Researcher: The target is a YkgJ family cysteine cluster protein from Thermoproteota: MESGVQEDVLGKALSREEKQKDPKKRWVQKMIRSAKLHHKICPYFDRKKKLCFLKLGEKCPYEGKFDNCPVFVQFLEKRYDEITAAGKPLPADFEDPLVQFGVEMF

The starting design is a 64-residue minibinder: SLEERIREVYEKIKKLMRMLEERGPDDPEFRDKAIRMIRIYIAELLALIKMLAKEKKKEEEEEQ

In silico complex, binder last:
């Protein structure tokens, strides 16, 4: 009975560490955090028409809030795959040209 | 198909260019975002064209 509380805390810590062990998800979260330093609202959001530039012609259901946007995450996941497949080091910041324009521009 | 994907990306670029011409002069925020997206789609288009050229070269080698 006395160890139950510590096991619950350890269980939560291990779950967080297991999520942090996924390098793609970790990098995507790093990109989201760095993107928020430069952008208050999604950089691909058409503020006047409420549309998403990444899915041109489709309405953004999040009003430009990109923290949990699956479209934004999928874009970053694609970039992760492209950069790692090209054998290039992963950028530290969302504004890096490799993230913005992909490996073919270099 | 690669040709189909190329056509889709090209049409997106054309749509963005029309939107930029119409809205760009009066909306600097929109203009900056649209230019950025055009650059992204151009990079994707170049990648797809490169992949198509590689596919065509491989097909020619197999025919010989």
């Amino acid at each position: 009975m006395e160890s139950g509380v510590q096991e619950d805390v350890l269980g939560k810590a291990l779950s967080r560490e297991e999520k942090q062990k996924d390098p793609k998800k970790r990098w995507v979260q790093k990109m989201i955090r760095s993107a928020k330093l430069h952008h208050k609202i999604c950089p691909y959001f058409d503020r006047k028409k409420k549309l998403c530039f990444l899915k041109l012609g489709e309405k953004c259901p999040y009003e430009g809030k990109f923290d949990n946007c699956p479209v934004f995450v999928q874009f970053l996941e694609k970039r992760y795959d492209e950069i790692t497949a090209a054998g290039k080091p992963l950028p530290a910041d969302f504004e890096d040209p490799l993230v913005q324009f992909g490996v073919e521009m270099f | 198909s690669l040709e189909e994907r190329i056509r889709e990306v090209y049409e997106k670029i054309k749509k963005l260019m029309r939107m930029l011409e119409e809205r760009g002069p009066d909306d600097p925020e929109f203009r900056d975002k649209a230019i950025r997206m055009i650059r992204i789609y151009i990079a994707e288009l170049l990648a797809l064209i490169k992949m198509l050229a590689k596919e065509k070269k491989k097909e020619e080698e197999e025919e010989q």

Where do they meet?

Modeller: The binder's first helix lies against target loop residues Phe53 and Leu56. Its second runs past the target's Tyr44, Phe53 and Leu54 toward Phe101, forming salt bridges with Lys78 and Glu104. All structures and binding effects here are computed, not measured. Each trial mutates the template, the best design so far.

Researcher: What do K33R and A47M do?

Modeller: They are predicted to weaken binding. Binder Lys33 originally hydrogen-bonds to the backbone of target Phe45, while Ala47 touches target Glu104. The variant has no reliable pose, so its contacts are unknown.

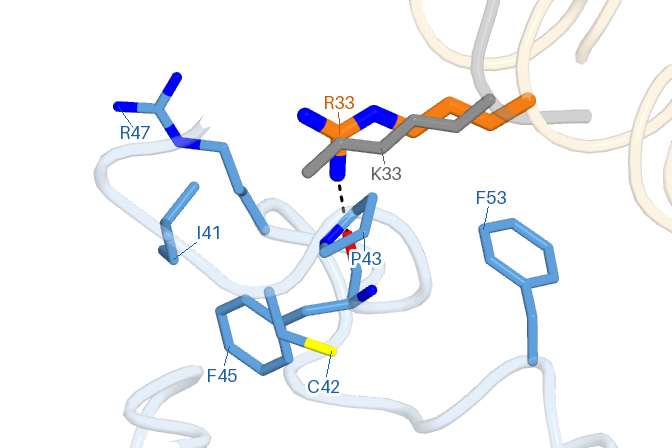
K33R, with the old side chain gray, the new one orange, and target residues including Pro43, Phe45 and Phe53 blue. Throughout, dashed lines are the polar contacts of just the one model drawn; the description keeps to bonds found in a majority of the models.

Researcher: And K15W with K33Y?

Modeller: That pair comes out behind in the prediction. Aromatic rings replace lysines resting on target Leu56 and Phe53. Losing Lys33's hydrogen bond may matter, but the rings cannot be placed with confidence.

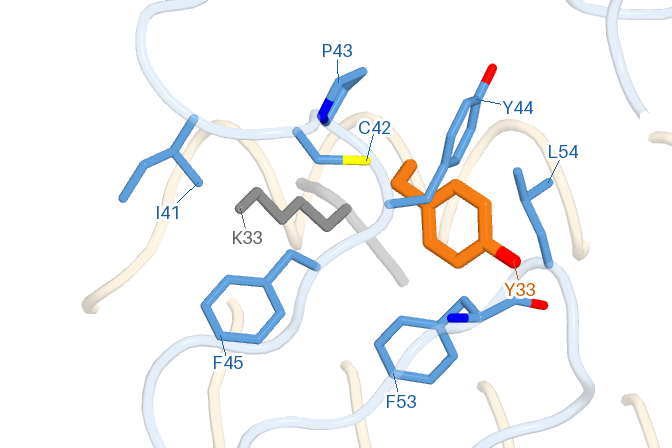
K33Y beside target Pro43, Phe45 and Phe53.

Researcher: What about F30L and A43Y?

Modeller: They are expected to reduce affinity. In the template, Phe30 meets target Asp46 and Phe53, and Ala43 meets target Met105. The new arrangement is uncertain, and neither mutation can be singled out.

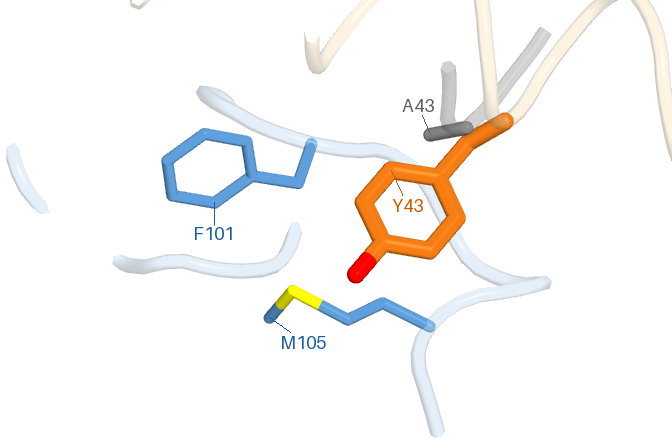
A43Y near target Phe101 and Met105.

Researcher: How do L16F and M37K fare?

Modeller: The modelled interface deteriorates. Binder Leu16 contacts target Phe53 and Leu56, and Met37 sits among target Tyr44, Phe53 and Leu54. A charge probably suits that hydrophobic patch poorly, though no dependable pose confirms this.

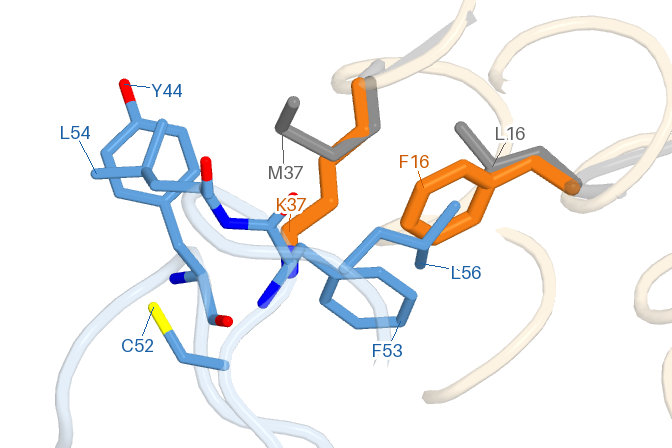
M37K and L16F overlaid on the earlier pose, with target Tyr44, Phe53, Leu54 and Leu56.

Researcher: What happens with L46Y and A47N?

Modeller: The prediction is essentially unchanged, so the starting design remains the template. Neither side chain at binder position 46 keeps a target contact, and Asn47 touches target Glu104 just as alanine does.

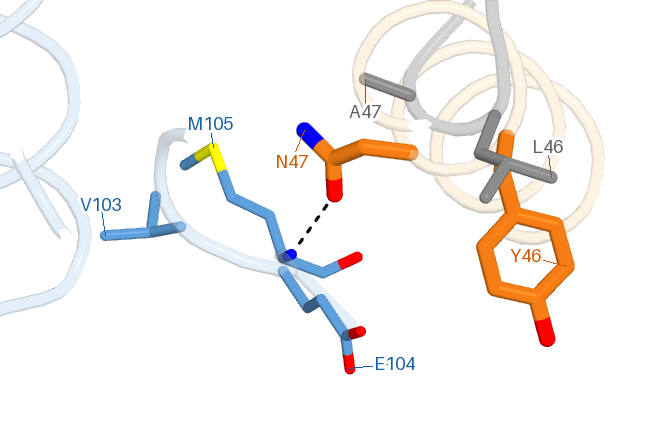
A47N and L46Y near target Val103, Glu104 and Met105.

Researcher: And I40M with A47M?

Modeller: These are predicted to strengthen binding greatly, and both enter the template. Binder Ile40 only grazes the target, whereas Met40 settles against target Phe75 and Phe101. Met47 keeps the contact with target Glu104 and adds Glu82 and Val103. Long, flexible side chains plausibly reach surface that the shorter ones miss, though their shares of the gain cannot be separated.

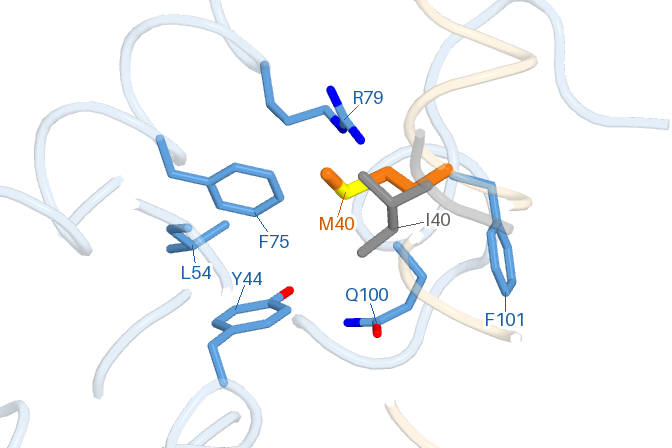
I40M among target Tyr44, Phe75, Arg79 and Phe101.

Researcher: What about R23Y and D32R?

Modeller: They are predicted to destabilize the complex. Binder Tyr23 still touches target Lys49 but loses arginine's salt bridge to Asp46, and binder Glu29 loses its bridge to target Arg47. Position 32 has no lasting contact either way.

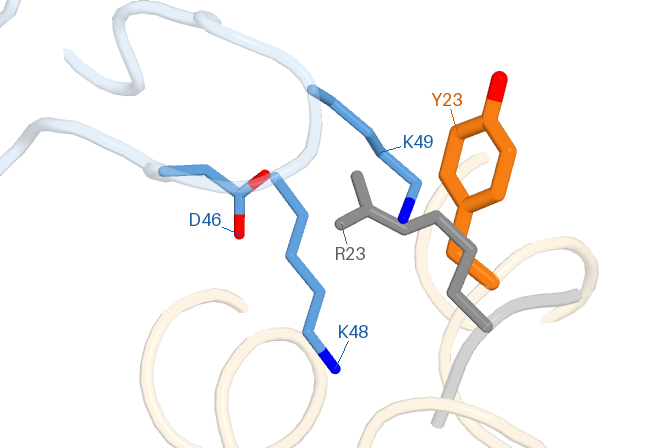
R23Y beside target Asp46, Lys48 and Lys49.

Researcher: How about M47L with K56R?

Modeller: The modelled interface deteriorates. Binder Leu47 retains target Glu104 but loses Glu82 and Val103, suggesting that methionine's reach matters. Binder position 56 stays out of steady contact.

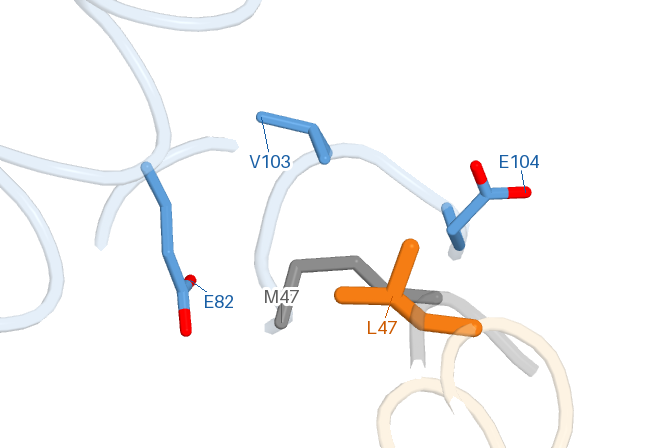
M47L near target Glu82, Val103 and Glu104.

Researcher: What do F30V and K33R do?

Modeller: They are expected to reduce affinity sharply. Both original residues lean on target Phe53. Valine may be too small, or arginine unsuited to lysine's backbone hydrogen bond, but the variant's placement is unresolved.

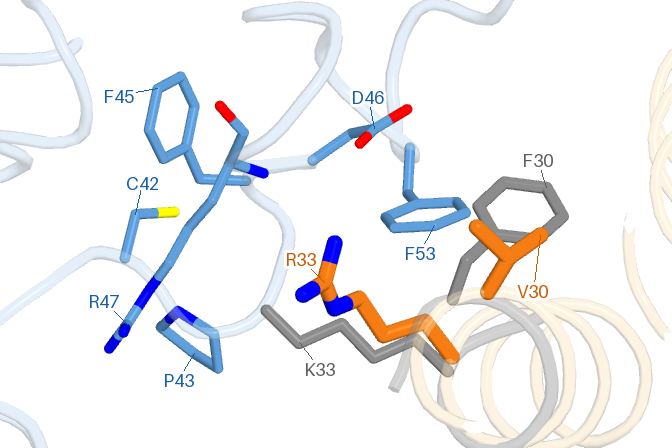
K33R and F30V overlaid on the earlier pose, with target Phe45, Asp46 and Phe53.

Researcher: And F30M with E44V?

Modeller: This variant comes out far behind in the prediction. It gives up the ring against target Phe53 and the carboxylate paired with target Lys78. With no trustworthy pose, either loss could be responsible.

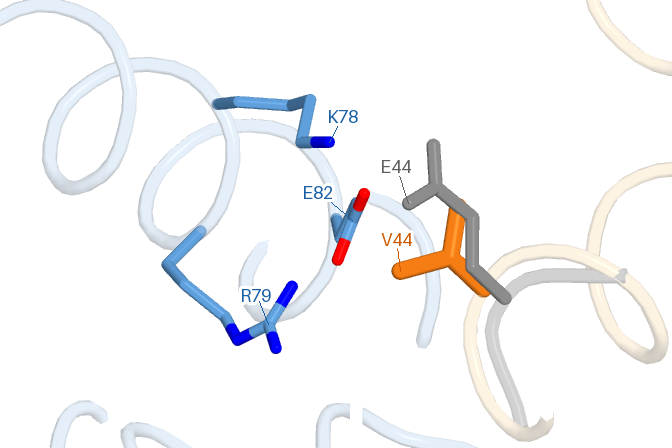
E44V overlaid on the earlier pose, with target Lys78, Arg79 and Glu82.

Researcher: What follows from R23T and E44H?

Modeller: Binding is predicted to weaken greatly. The salt bridges to target Asp46 and Lys78 disappear, and the new side chains only brush target Lys49 and Glu82. Both trials replacing binder Glu44 fare badly, suggesting its charge matters, though neither isolates it.

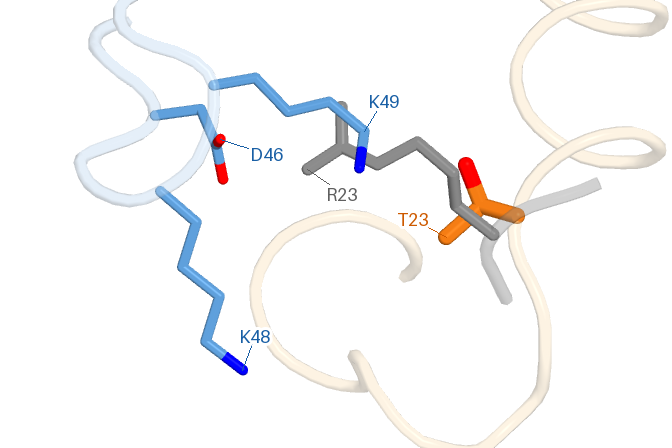
R23T beside target Asp46, Lys48 and Lys49.

Researcher: What if R23Y accompanies K33Q?

Modeller: The pair is predicted to destabilize the complex. Binder Gln33 hydrogen-bonds to the target backbone at Pro43 instead of Phe45. Tyr23 again lacks the bridge to target Asp46, and binder Arg36 loses its hydrogen bond to target Gln100.

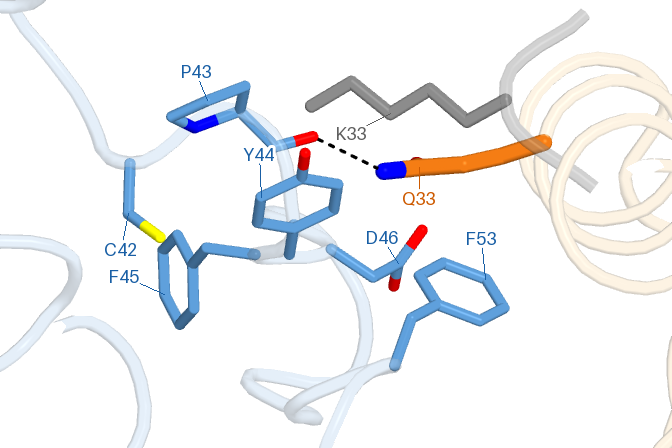
K33Q near target Pro43, Phe45 and Phe53.

Researcher: And R23L with A43Y?

Modeller: The modelled interface improves, and both mutations join the template. Where alanine scarcely reaches, binder Tyr43 lies against target Phe101, Glu104 and Met105. Leu23 keeps target Lys49 without the Asp46 bridge, while binder Met19 gains target Phe53, Leu56 and Gly57. The added packing may outweigh the lost bridge. A43Y's earlier setback could therefore reflect its partner F30L or the different template.

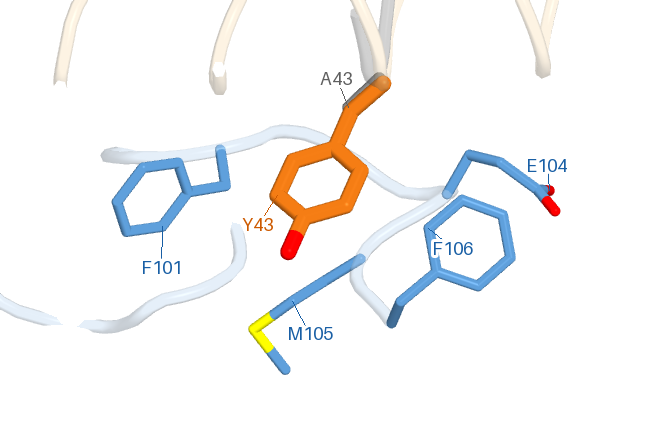
A43Y with target Phe101, Glu104 and Met105.

Researcher: How do Y43A and K50E fare?

Modeller: They come out far behind in the prediction. Binder Ala43 merely skims target Met105, losing the ring's packing. Glu50 loses lysine's salt bridge to target Glu104 and may be repelled by that residue.

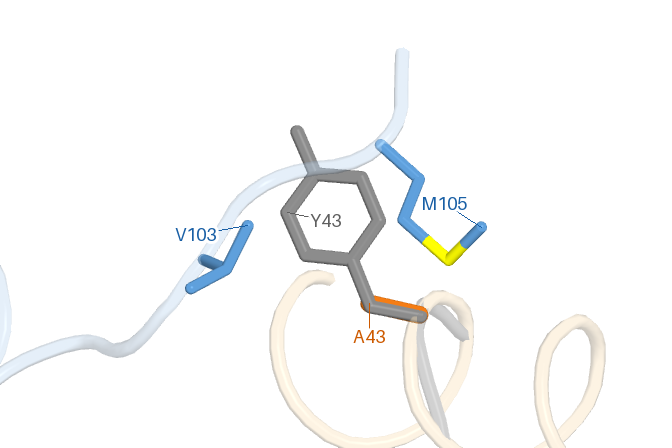
Y43A near target Val103 and Met105, with the old binder overlaid on the new pose.

Researcher: What about K15M and M47H?

Modeller: A large drop in affinity is expected. In the template, Lys15 rests on target Leu56, and Met47 on target Glu82 and Val103. Histidine may not reproduce methionine's fit, but the new contacts are too uncertain to tell.

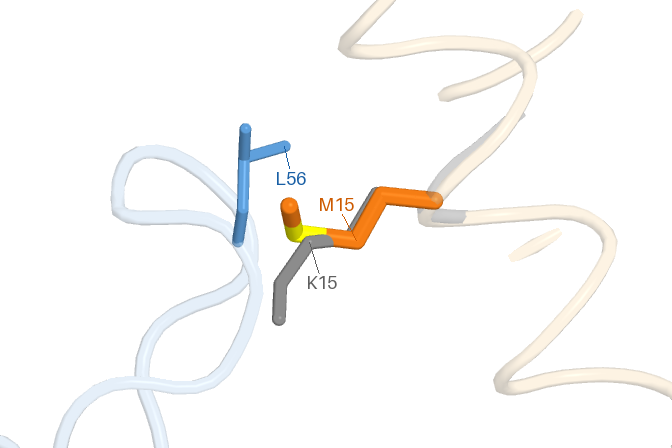
K15M overlaid on the earlier pose, beside target Leu56.

Researcher: And K12I with R39S?

Modeller: They are predicted to weaken binding. Binder Ile12 still touches target Leu56, shedding a like-charge approach to Lys78, and Ser39 still touches target Phe101, so local contacts don't explain it. Losses elsewhere may contribute, including binder Arg36's hydrogen bond to target Gln100.

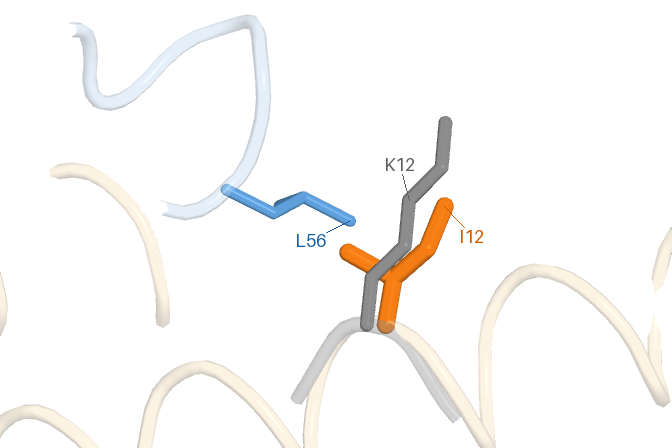
K12I beside target Leu56.

Researcher: What do M19S and K50H do?

Modeller: The modelled interface deteriorates severely. No reliable pose emerges, but serine is probably too short to cover target Phe53, Leu56 and Gly57 as methionine does. Histidine, mostly neutral, would be a poorer partner than lysine for target Glu104.

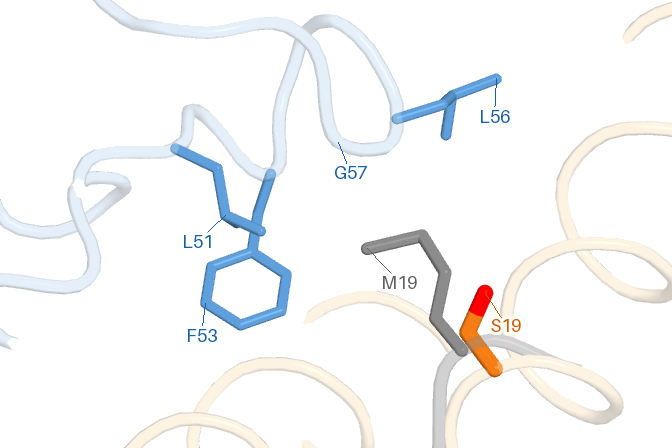
M19S overlaid on the earlier pose, with target Phe53, Leu56 and Gly57.

Researcher: Which design is best overall?

Modeller: The one carrying R23L, I40M, A43Y and A47M comes out far ahead of the start in the prediction, with a confidently modelled interface: SLEERIREVYEKIKKLMRMLEELGPDDPEFRDKAIRMIRMYIYELLMLIKMLAKEKKKEEEEEQ

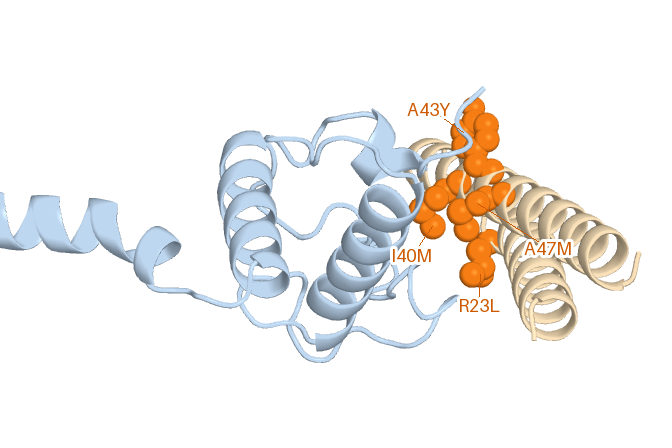
The final complex, with the target pale blue, the binder pale orange and side chains that differ from the start as orange spheres.

Researcher: So what does this target want from a binder?

Modeller: The predictions favor long or aromatic side chains along the binder's second helix: Met40 against target Phe75 and Phe101, Tyr43 across target Phe101, Glu104 and Met105, and Met47 reaching target Glu82 and Val103. They also favor hydrophobic cover for target Phe53, supplied by binder Met19, Phe30 and Met37.

Around that packing, the preferred designs keep Lys33 hydrogen-bonded to the backbone of target Phe45, Glu44 paired with target Lys78, and Lys50 with target Glu104. The salt bridge from binder position 23 appears dispensable, at least with leucine there and tyrosine at 43.

Because mutations come in pairs, these individual preferences are inferences. With that caution, the predictions argue against shrinking binder residues 19 and 30, putting a charge at 37, replacing Lys33 or Met47, and removing the complementary charges at 44 and 50.